The target is a DUF3227 domain-containing protein from Candidatus Bathyarchaeota archaeon, and the sequence used here may be just one domain of it.

Target sequence: MLMNENWRSVKEEKMHRLNRLLLKAIHESLDFGEVIIRFIELNSSIRKDEIVYNPGAFAREMEKIFGVSSAIMLEAIVKRLYTNLGIKIENKKRSFQEYIIEAAKSIV

The site is mostly helical and mixes greasy side chains with charged ones. The binder is an 82-residue minibinder with three helices.

Starting binder: SNEEIEEEVDELIDEIAPSEEKKKRMKKQFRHLMKLLYEHLEEKLEEAGEGEDNEEKIRKEMRKFLERMKPILEFAAEEINQ

Structure prediction before any mutation:
């Protein structure tokens, strides 16, 4: 059974919405969020409107900039995102990428 | 010194913040992140059992954070002045 183009468009819209929510969480948790994102965009291939498609790359850029501090900053972002989505964050060892992937599943 | 770099960051925040309210929030968050990093490093060094020279190791990691933060803010300041 072939998926129609509407299914692909719905998935893309969901991911765009998740990315807007992620950007909101970044700005709410980090007063420097806009500056950080601009810096990453200019010094990497990452675009702010596409972070959710490769959250591992974003996490790696944060680590390049902030070192061990990036773990604290990324945790704050995930906590804000999950709070805004109304989903519970489980106390498991997960990477930033894993949290974003799980958030995407929860929106469906 | 770490204190000198910290003052440089404060001055860069003064330059890039779009309002007095945002300036205060950015300075507060900057110091909050430093505090959280300090506490995180303390916890990790205590777990590793390296208690003797923990202060020096923390100070070095705090300096790395400050030195990494400064060029990001310098970049933002340059964009505003264009």
């Amino acid at each position: 059974m072939l998926m129609n183009e509407n299914w692909r468009s719905v998935k893309e819209e969901k991911m765009h919405r998740l990315n807007r929510l992620l950007l909101k969480a970044i700005h709410e948790s980090l007063d420097f969020g806009e500056v950080i994102i601009r810096f990453i965009e200019l010094n990497s291939s990452i675009r702010k409107d596409e972070i959710v498609y490769n959250p591992g790359a974003f996490a790696r850029e944060m680590e390049k900039i902030f070192g061990v501090s990036s773990a604290i900053m990324l945790e704050a972002i995930v906590k804000r995102l999950y709070t805004n989505l109304g989903i519970k964050i489980e106390n498991k060892k997960r990477s930033f990428q894993e949290y974003i992937i799980e958030a995407a599943k929860s929106i469906v | 010194s770490n204190e000198e770099i910290e003052e440089e960051v404060d001055e860069l925040i003064d330059e890039i913040a779009p309002s007095e309210e945002k300036k205060k929030r950015m300075k507060k968050q900057f110091r909050h992140l430093m505090k959280l990093l300090y506490e995180h490093l303390e916890e990790k060094l205590e777990e590793a059992g390296e208690g003797e020279d923990n202060e020096e190791k923390i100070r070095k990691e705090m300096r790395k954070f400050l030195e990494r933060m400064k060029p990001i803010l310098e970049f933002a300041a340059e964009e505003i002045n264009q």

On the target, an exposed loop carries Asp31 and Phe32, and the neighboring helices present Val35, Arg38, Phe39, Ile65, Phe66 and Ile72. Every structure and outcome here comes from computation, not measurement. Each design is built on and compared with the template, the best design so far. Changes always refer to the binder.

Q: What does Gln29Ala/Leu36Phe/Leu37Thr do? All three sit on helix 2. Gln29 hydrogen bonds to the target's backbone at Ser29, Asp31 and Phe32, Leu36 rests on target Ile72, and Leu37 only grazes the target.

A: The design is strongly disfavored by the calculation, which finds no reliable placement for it. Alanine cannot make glutamine's side-chain hydrogen bonds, a plausible cost, though the other changes may contribute.

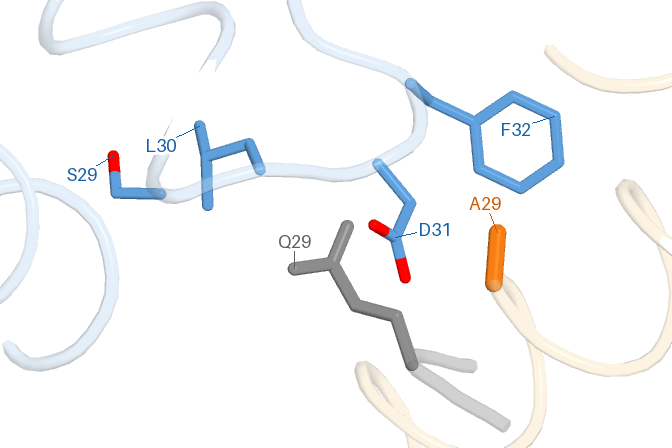
Gln29Ala near target Ser29, Leu30, Asp31 and Phe32, with the old side chain gray, the new one orange and target residues blue. These views use one predicted model apiece and draw its polar contacts as dashes; the description keeps to bonds found in a majority of the models.

Q: How about Ile13Val/Arg68Tyr? Ile13, on helix 1, touches target Phe32, while Arg68, on helix 3, lies against target Ile65 and Phe66.

A: This is a much poorer predicted binder, with no dependable docked structure. Valine has less reach than isoleucine, and a rigid tyrosine ring may not follow the surface as arginine does.

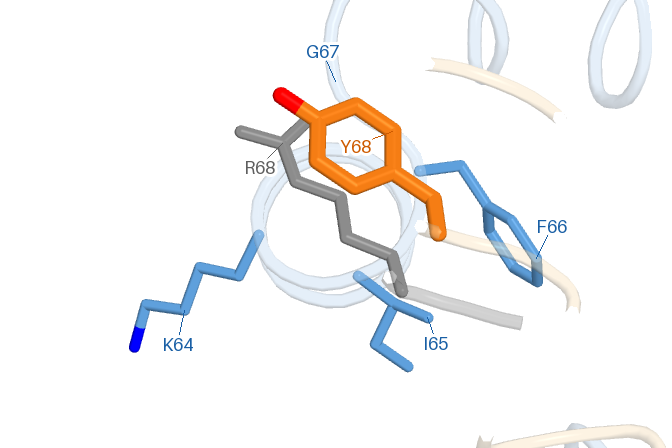
Arg68Tyr beside target Lys64, Ile65, Phe66 and Gly67.

Q: What happens with Leu37Glu/Phe65Trp? Leu37 brushes target Val68, Ser69 and Ile72, and Phe65, on helix 3, sits against target Ser69.

A: The modelled interaction gets far weaker, and the binding geometry becomes uncertain. A charge beside greasy residues could be costly, as could a larger ring in a snug spot.

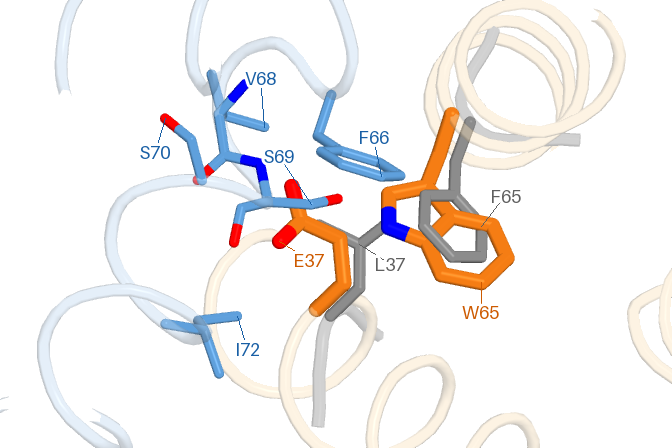
Leu37Glu/Phe65Trp laid onto the template's pose, near target Val68, Ser69 and Ile72.

Q: And Ile13Thr/Lys22Leu? Ile13 contacts target Phe32. Lys22, on helix 2, forms a salt bridge with target Asp31 and hydrogen bonds to its backbone.

A: Expect a much weaker binder, one the calculation cannot place with confidence. Leucine can make neither of lysine's polar interactions, and threonine offers the target's ring less greasy surface.

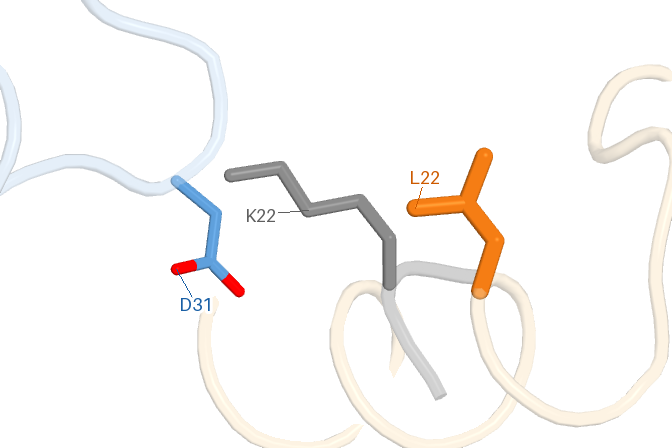
Lys22Leu next to target Asp31.

Q: How does Met26His/Phe75Met fare? Met26, on helix 2, lies over target Asp31 and Phe32. Phe75, on helix 3, meets target Arg38, Phe39 and Leu42.

A: Predicted binding falls sharply, and no clear complex emerges. Histidine is more polar and less pliable than methionine, while position 75 loses a broad ring, so either contact may suffer.

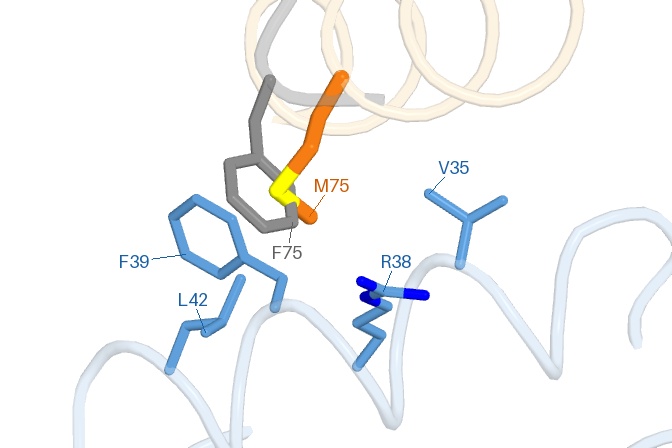
Phe75Met among target Val35, Arg38, Phe39 and Leu42.

Q: What about Phe65Leu/Phe75Tyr? These replace the binder's rings against target Ser69 and against target Arg38, Phe39 and Leu42.

A: The calculation heavily disfavors the pair and gives no trustworthy pose. Leucine may fill its space less well, and tyrosine's hydroxyl may lack a partner.

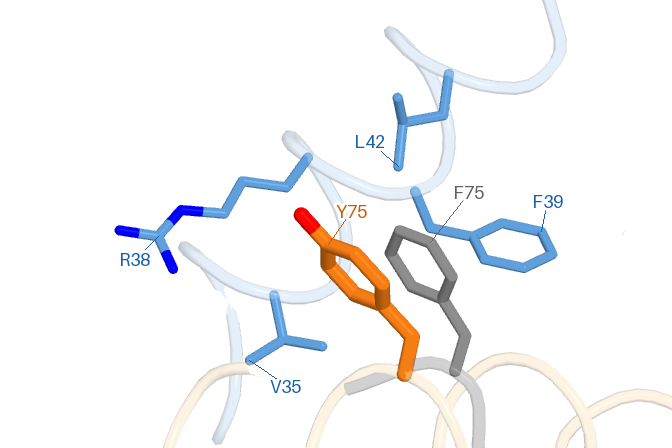
Phe75Tyr with target Val35, Arg38, Phe39 and Leu42.

Q: Where does Lys22Arg/Arg68Ile lead? Lys22 pairs with target Asp31, and Arg68 runs along target Ile65 and Phe66.

A: It leads to a far poorer predicted binder whose position is unresolved. Position 22 keeps its charge, so the short, branched isoleucine is a natural suspect, but neither change is tested alone.

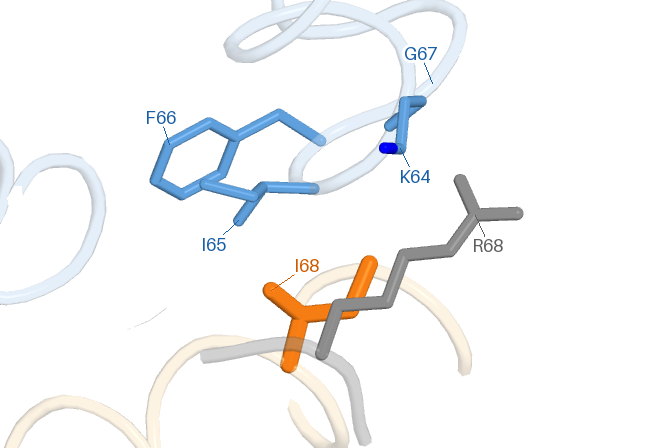
Arg68Ile near target Lys64, Ile65, Phe66 and Gly67.

Q: What comes of Arg25Asp/Ile72Met/Ala76Ser? Arg25, on helix 2, makes a salt bridge with target Asp31. On helix 3, the binder's Ile72 touches target Phe39 and Ile65, and Ala76 touches target Val35.

A: The modelled interaction gets much weaker, leaving no credible arrangement to inspect. Aspartate at 25 would probably repel target Asp31, and any effect of the other two changes is hidden.

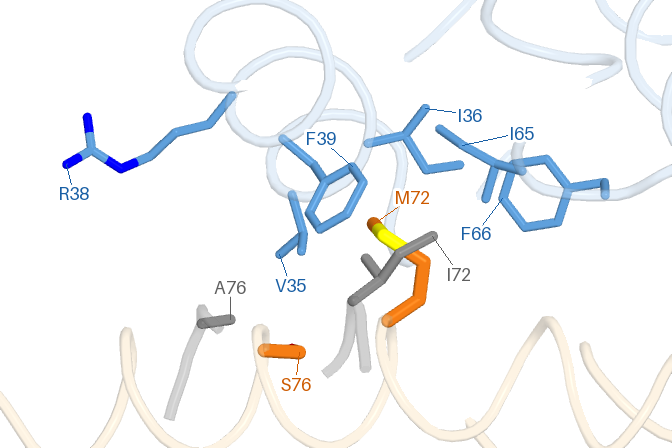
Ile72Met/Ala76Ser near target Val35, Phe39, Ile65 and Phe66.

Q: What does Tyr38Arg/Ile72Leu do? Tyr38, on helix 2, has no lasting contact with the target, while the binder's Ile72 rests on target Phe39 and Ile65.

A: This design is favored by the calculation and becomes the template. Leu72 nestles among target Val35, Ile36, Phe39 and Phe66, whereas the binder's new Arg38 stays clear of the interface. Leucine branches farther from the backbone and may fit this greasy pocket better, although an indirect effect from position 38 remains possible.

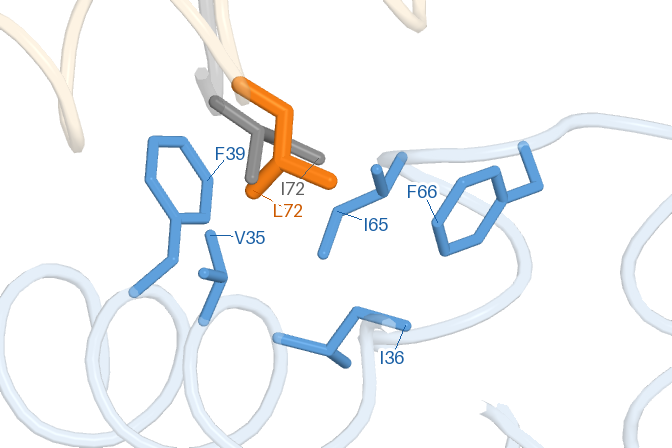
Ile72Leu among target Val35, Ile36, Phe39, Ile65 and Phe66.

Q: How about Met26Phe/Leu72Ala? Met26 covers target Asp31 and Phe32, and Leu72 occupies the pocket lined by target Val35, Ile36, Phe39 and Phe66.

A: It is expected to be a far weaker binder, and its docking is uncertain. Alanine probably leaves the pocket largely empty, while a stiff ring at 26 may crowd the target's loop.

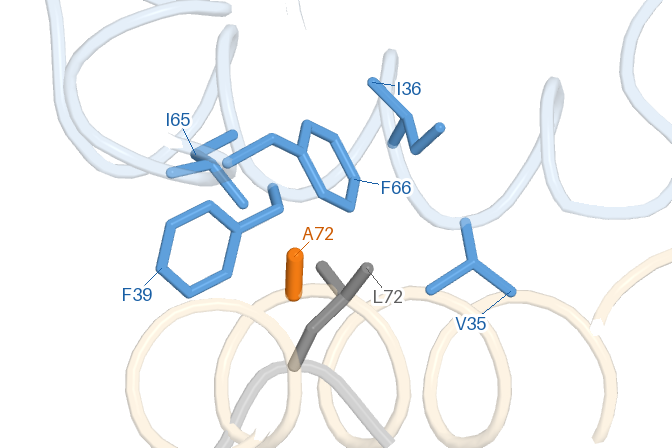
Leu72Ala laid onto the template's pose, near target Val35, Ile36, Phe39 and Phe66.

Q: What happens with Leu37Trp/Leu72Trp? In this template Leu37 leans on target Ser69, and Leu72 sits in the pocket beside target Phe39.

A: The result is strongly disfavored by the calculation, with no convincing complex. Tryptophan is greasy but much bulkier than leucine, so one or both rings may not fit.

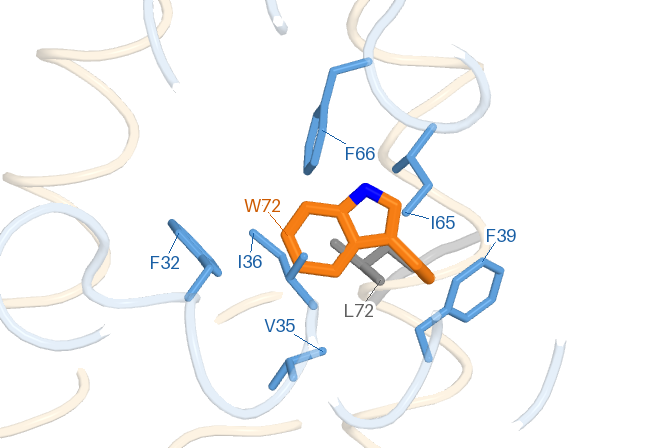
Leu72Trp laid onto the template's pose, near target Phe32, Val35, Phe39 and Phe66.

Q: And Arg68Trp/Phe75Tyr? Arg68 contacts target Ile65 and Phe66, and Phe75 contacts target Arg38, Phe39 and Leu42.

A: The modelled interaction gets considerably weaker. Trp68 keeps the old contacts and adds target Gly67, and the binder's Gln29 gains a hydrogen bond to the backbone of target Phe32. Tyr75, however, retains only target Leu42. Its hydroxyl may push the ring out of place, though tryptophan could share responsibility.

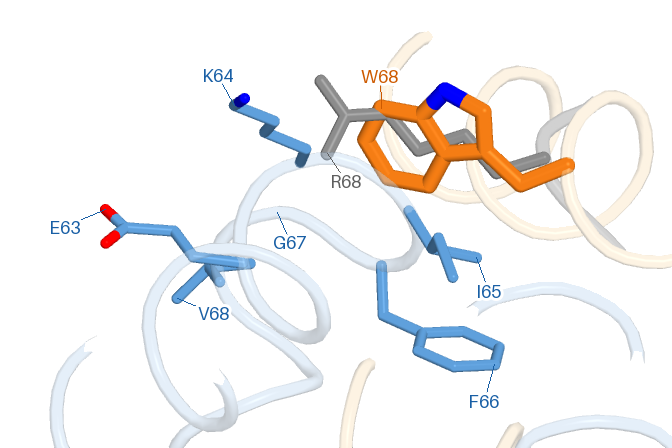
Arg68Trp beside target Ile65, Phe66 and Gly67.

Q: How does His40Arg/Glu47Lys fare? Both are on helix 2, where His40 just brushes target Ile72 and Glu47 makes no persistent contact.

A: Predicted binding is essentially unchanged, so the template stays. Arg40 forms a salt bridge with target Glu75, and Lys47 remains out of contact. An exposed salt bridge may be worth little, or the other change may offset it.

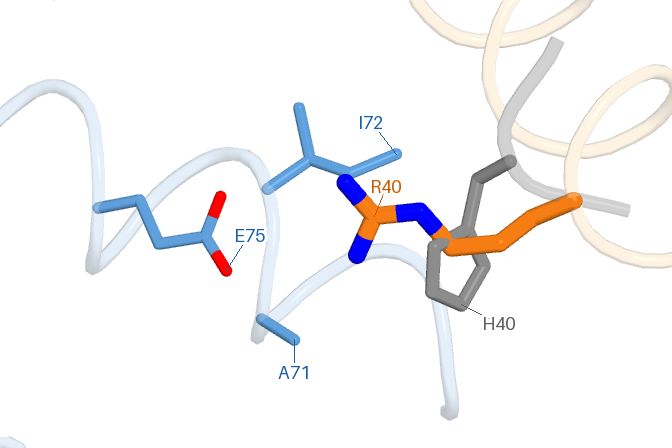
His40Arg near target Ala71, Ile72 and Glu75.

Q: What about Glu61Asp/Leu73Phe, both on helix 3? Glu61 skims target Val68, and Leu73 presses on target Phe32.

A: This is a much poorer predicted binder. Asp61 has no lasting target contact. Phe73 still meets target Phe32, and the binder's Leu33 joins it, but the binder's Ile13, Met26 and Phe30 all lose hold of that ring. The added bulk seems to disturb the pocket the binder forms around it.

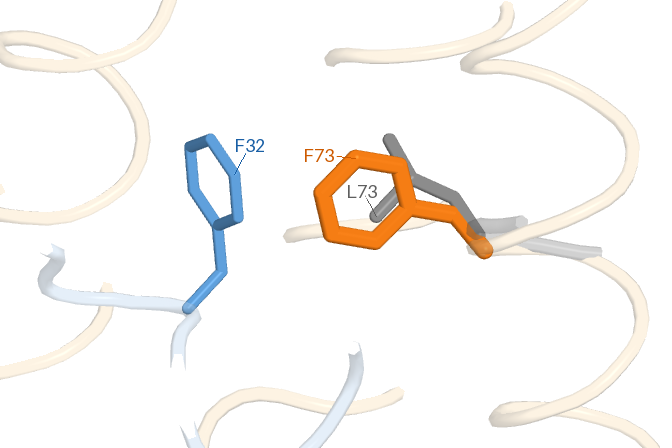
Leu73Phe against target Phe32.

Q: What comes of His40Arg/Pro71Lys/Glu78Ala? His40 lightly touches target Ile72, while Pro71 and Glu78, on helix 3, have no regular target partners.

A: The design is expected to be a stronger binder, and all three changes enter the template. Arg40 lies against target Ile72 and pairs with target Glu75, while Lys71 and Ala78 stay off the interface. The same salt bridge came with no clear gain before, so it may not be the explanation. Replacing proline and adding alanine could steady helix 3.

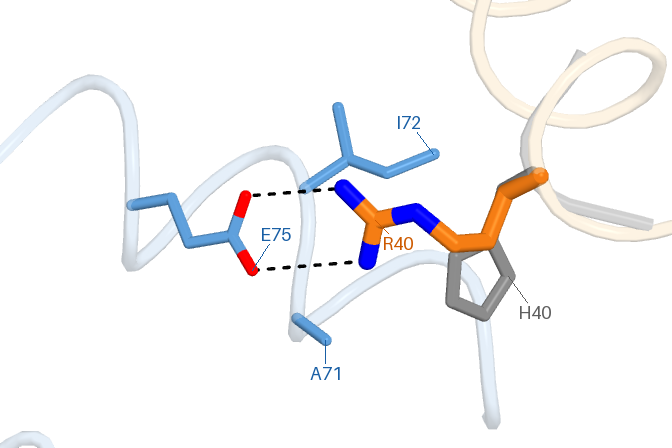
His40Arg with target Ala71, Ile72 and Glu75.

Q: What does Leu36Met/Leu72Tyr do? Leu36 rests on target Ile72, and the binder's Leu72 fills the pocket between target Val35, Ile36, Phe39 and Phe66.

A: The modelled interaction gets far weaker, and the binder cannot be placed reliably. Tyrosine brings both bulk and a hydroxyl to a greasy pocket, which probably suits neither. Methionine's part is unknown.

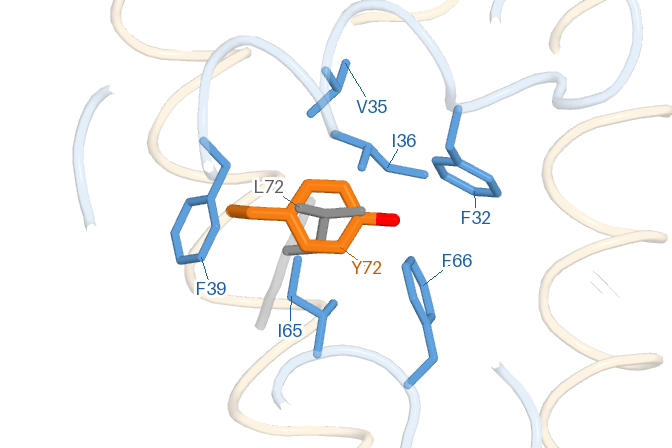
Leu72Tyr near target Phe32, Val35, Ile36, Phe39 and Phe66.

Q: How about Leu36Val/Leu37Lys/Leu72Arg? Leu36 and Leu37 both contact target Ile72, Leu37 also reaches target Ser69, and Leu72 sits in the pocket by target Phe39.

A: The calculation strongly disfavors this design and settles on no firm pose. Burying positive charges where leucines sit is likely expensive, and valine shortens the reach at 36.

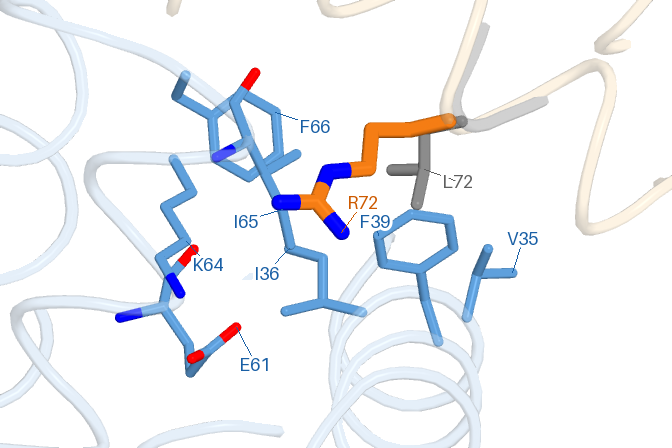
Leu72Arg laid onto the template's pose, near target Val35, Phe39, Ile65 and Phe66.

Q: What happens with Lys64Asp/Ala76Gly, both on helix 3? The binder's Lys64 has no stable target contact, and Ala76 sits against target Val35.

A: This is a better predicted binder, and both changes are kept. Asp64 stays out of contact and Gly76 only grazes target Val35, but the binder's Phe75 now reaches that valine. The binder's Arg68 also gains a hydrogen bond to the backbone of target Lys64. Losing a methyl group may let the helix settle closer, and aspartate may help position Arg68, but the two effects cannot be separated.

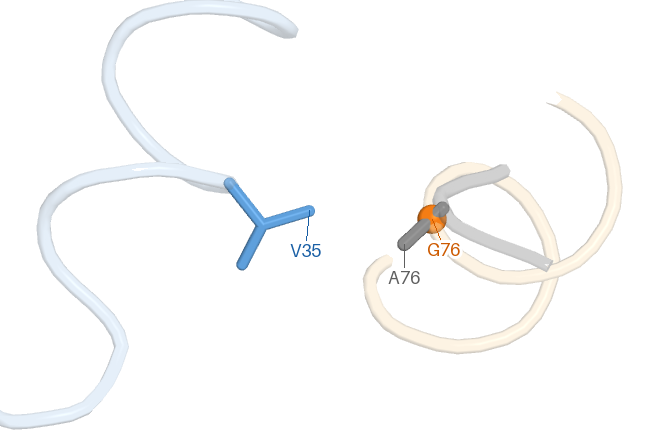
Ala76Gly next to target Val35.

That design is the best overall. It carries Tyr38Arg/His40Arg/Lys64Asp/Pro71Lys/Ile72Leu/Ala76Gly/Glu78Ala, has a confidently modelled interface, and is expected to be a far stronger binder than the start.

Final binder: SNEEIEEEVDELIDEIAPSEEKKKRMKKQFRHLMKLLRERLEEKLEEAGEGEDNEEKIRKEMRDFLERMKKLLEFGAAEINQ

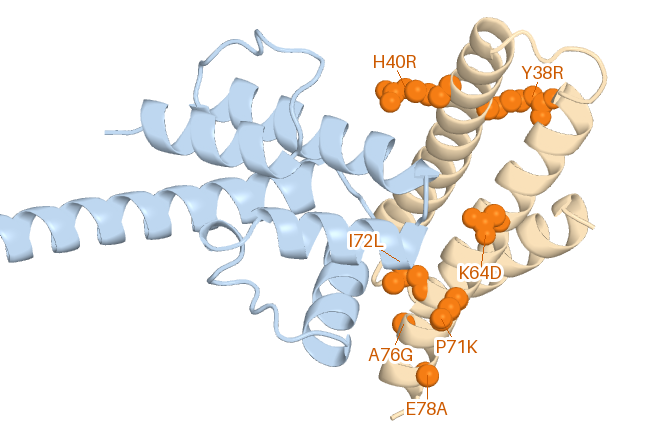
The whole final complex, with the target pale blue, the binder pale orange and side chains that differ from the start as orange spheres.

So what does this target want? With changes always tested in groups, the lessons are inferences. The predictions favor a greasy cradle for target Phe32, built from the binder's Ile13, Met26, Phe30, Met69 and Leu73. Beside it, the binder's Lys22 and Arg25 supply positive charge for target Asp31, and Gln29 hydrogen bonds to the loop's backbone.

On helix 3, they favor leucine at 72 for the pocket by target Phe39, phenylalanine at 65 and 75, a tiny residue at 76, and arginine at 68 to reach the target's backbone. The binder's Leu36 and Leu37 cover target Ile72. At the edges, the binder's Arg40 and Glu79 pair with target Glu75 and Arg38, though the value of those salt bridges is unproven.

The predictions argue against designs that put alanine, large rings or a charge at binder position 72, extra bulk at 73, tyrosine at 75, or charges at 37. They also argue against stripping away the polar side chains that hold the target's Asp31 loop.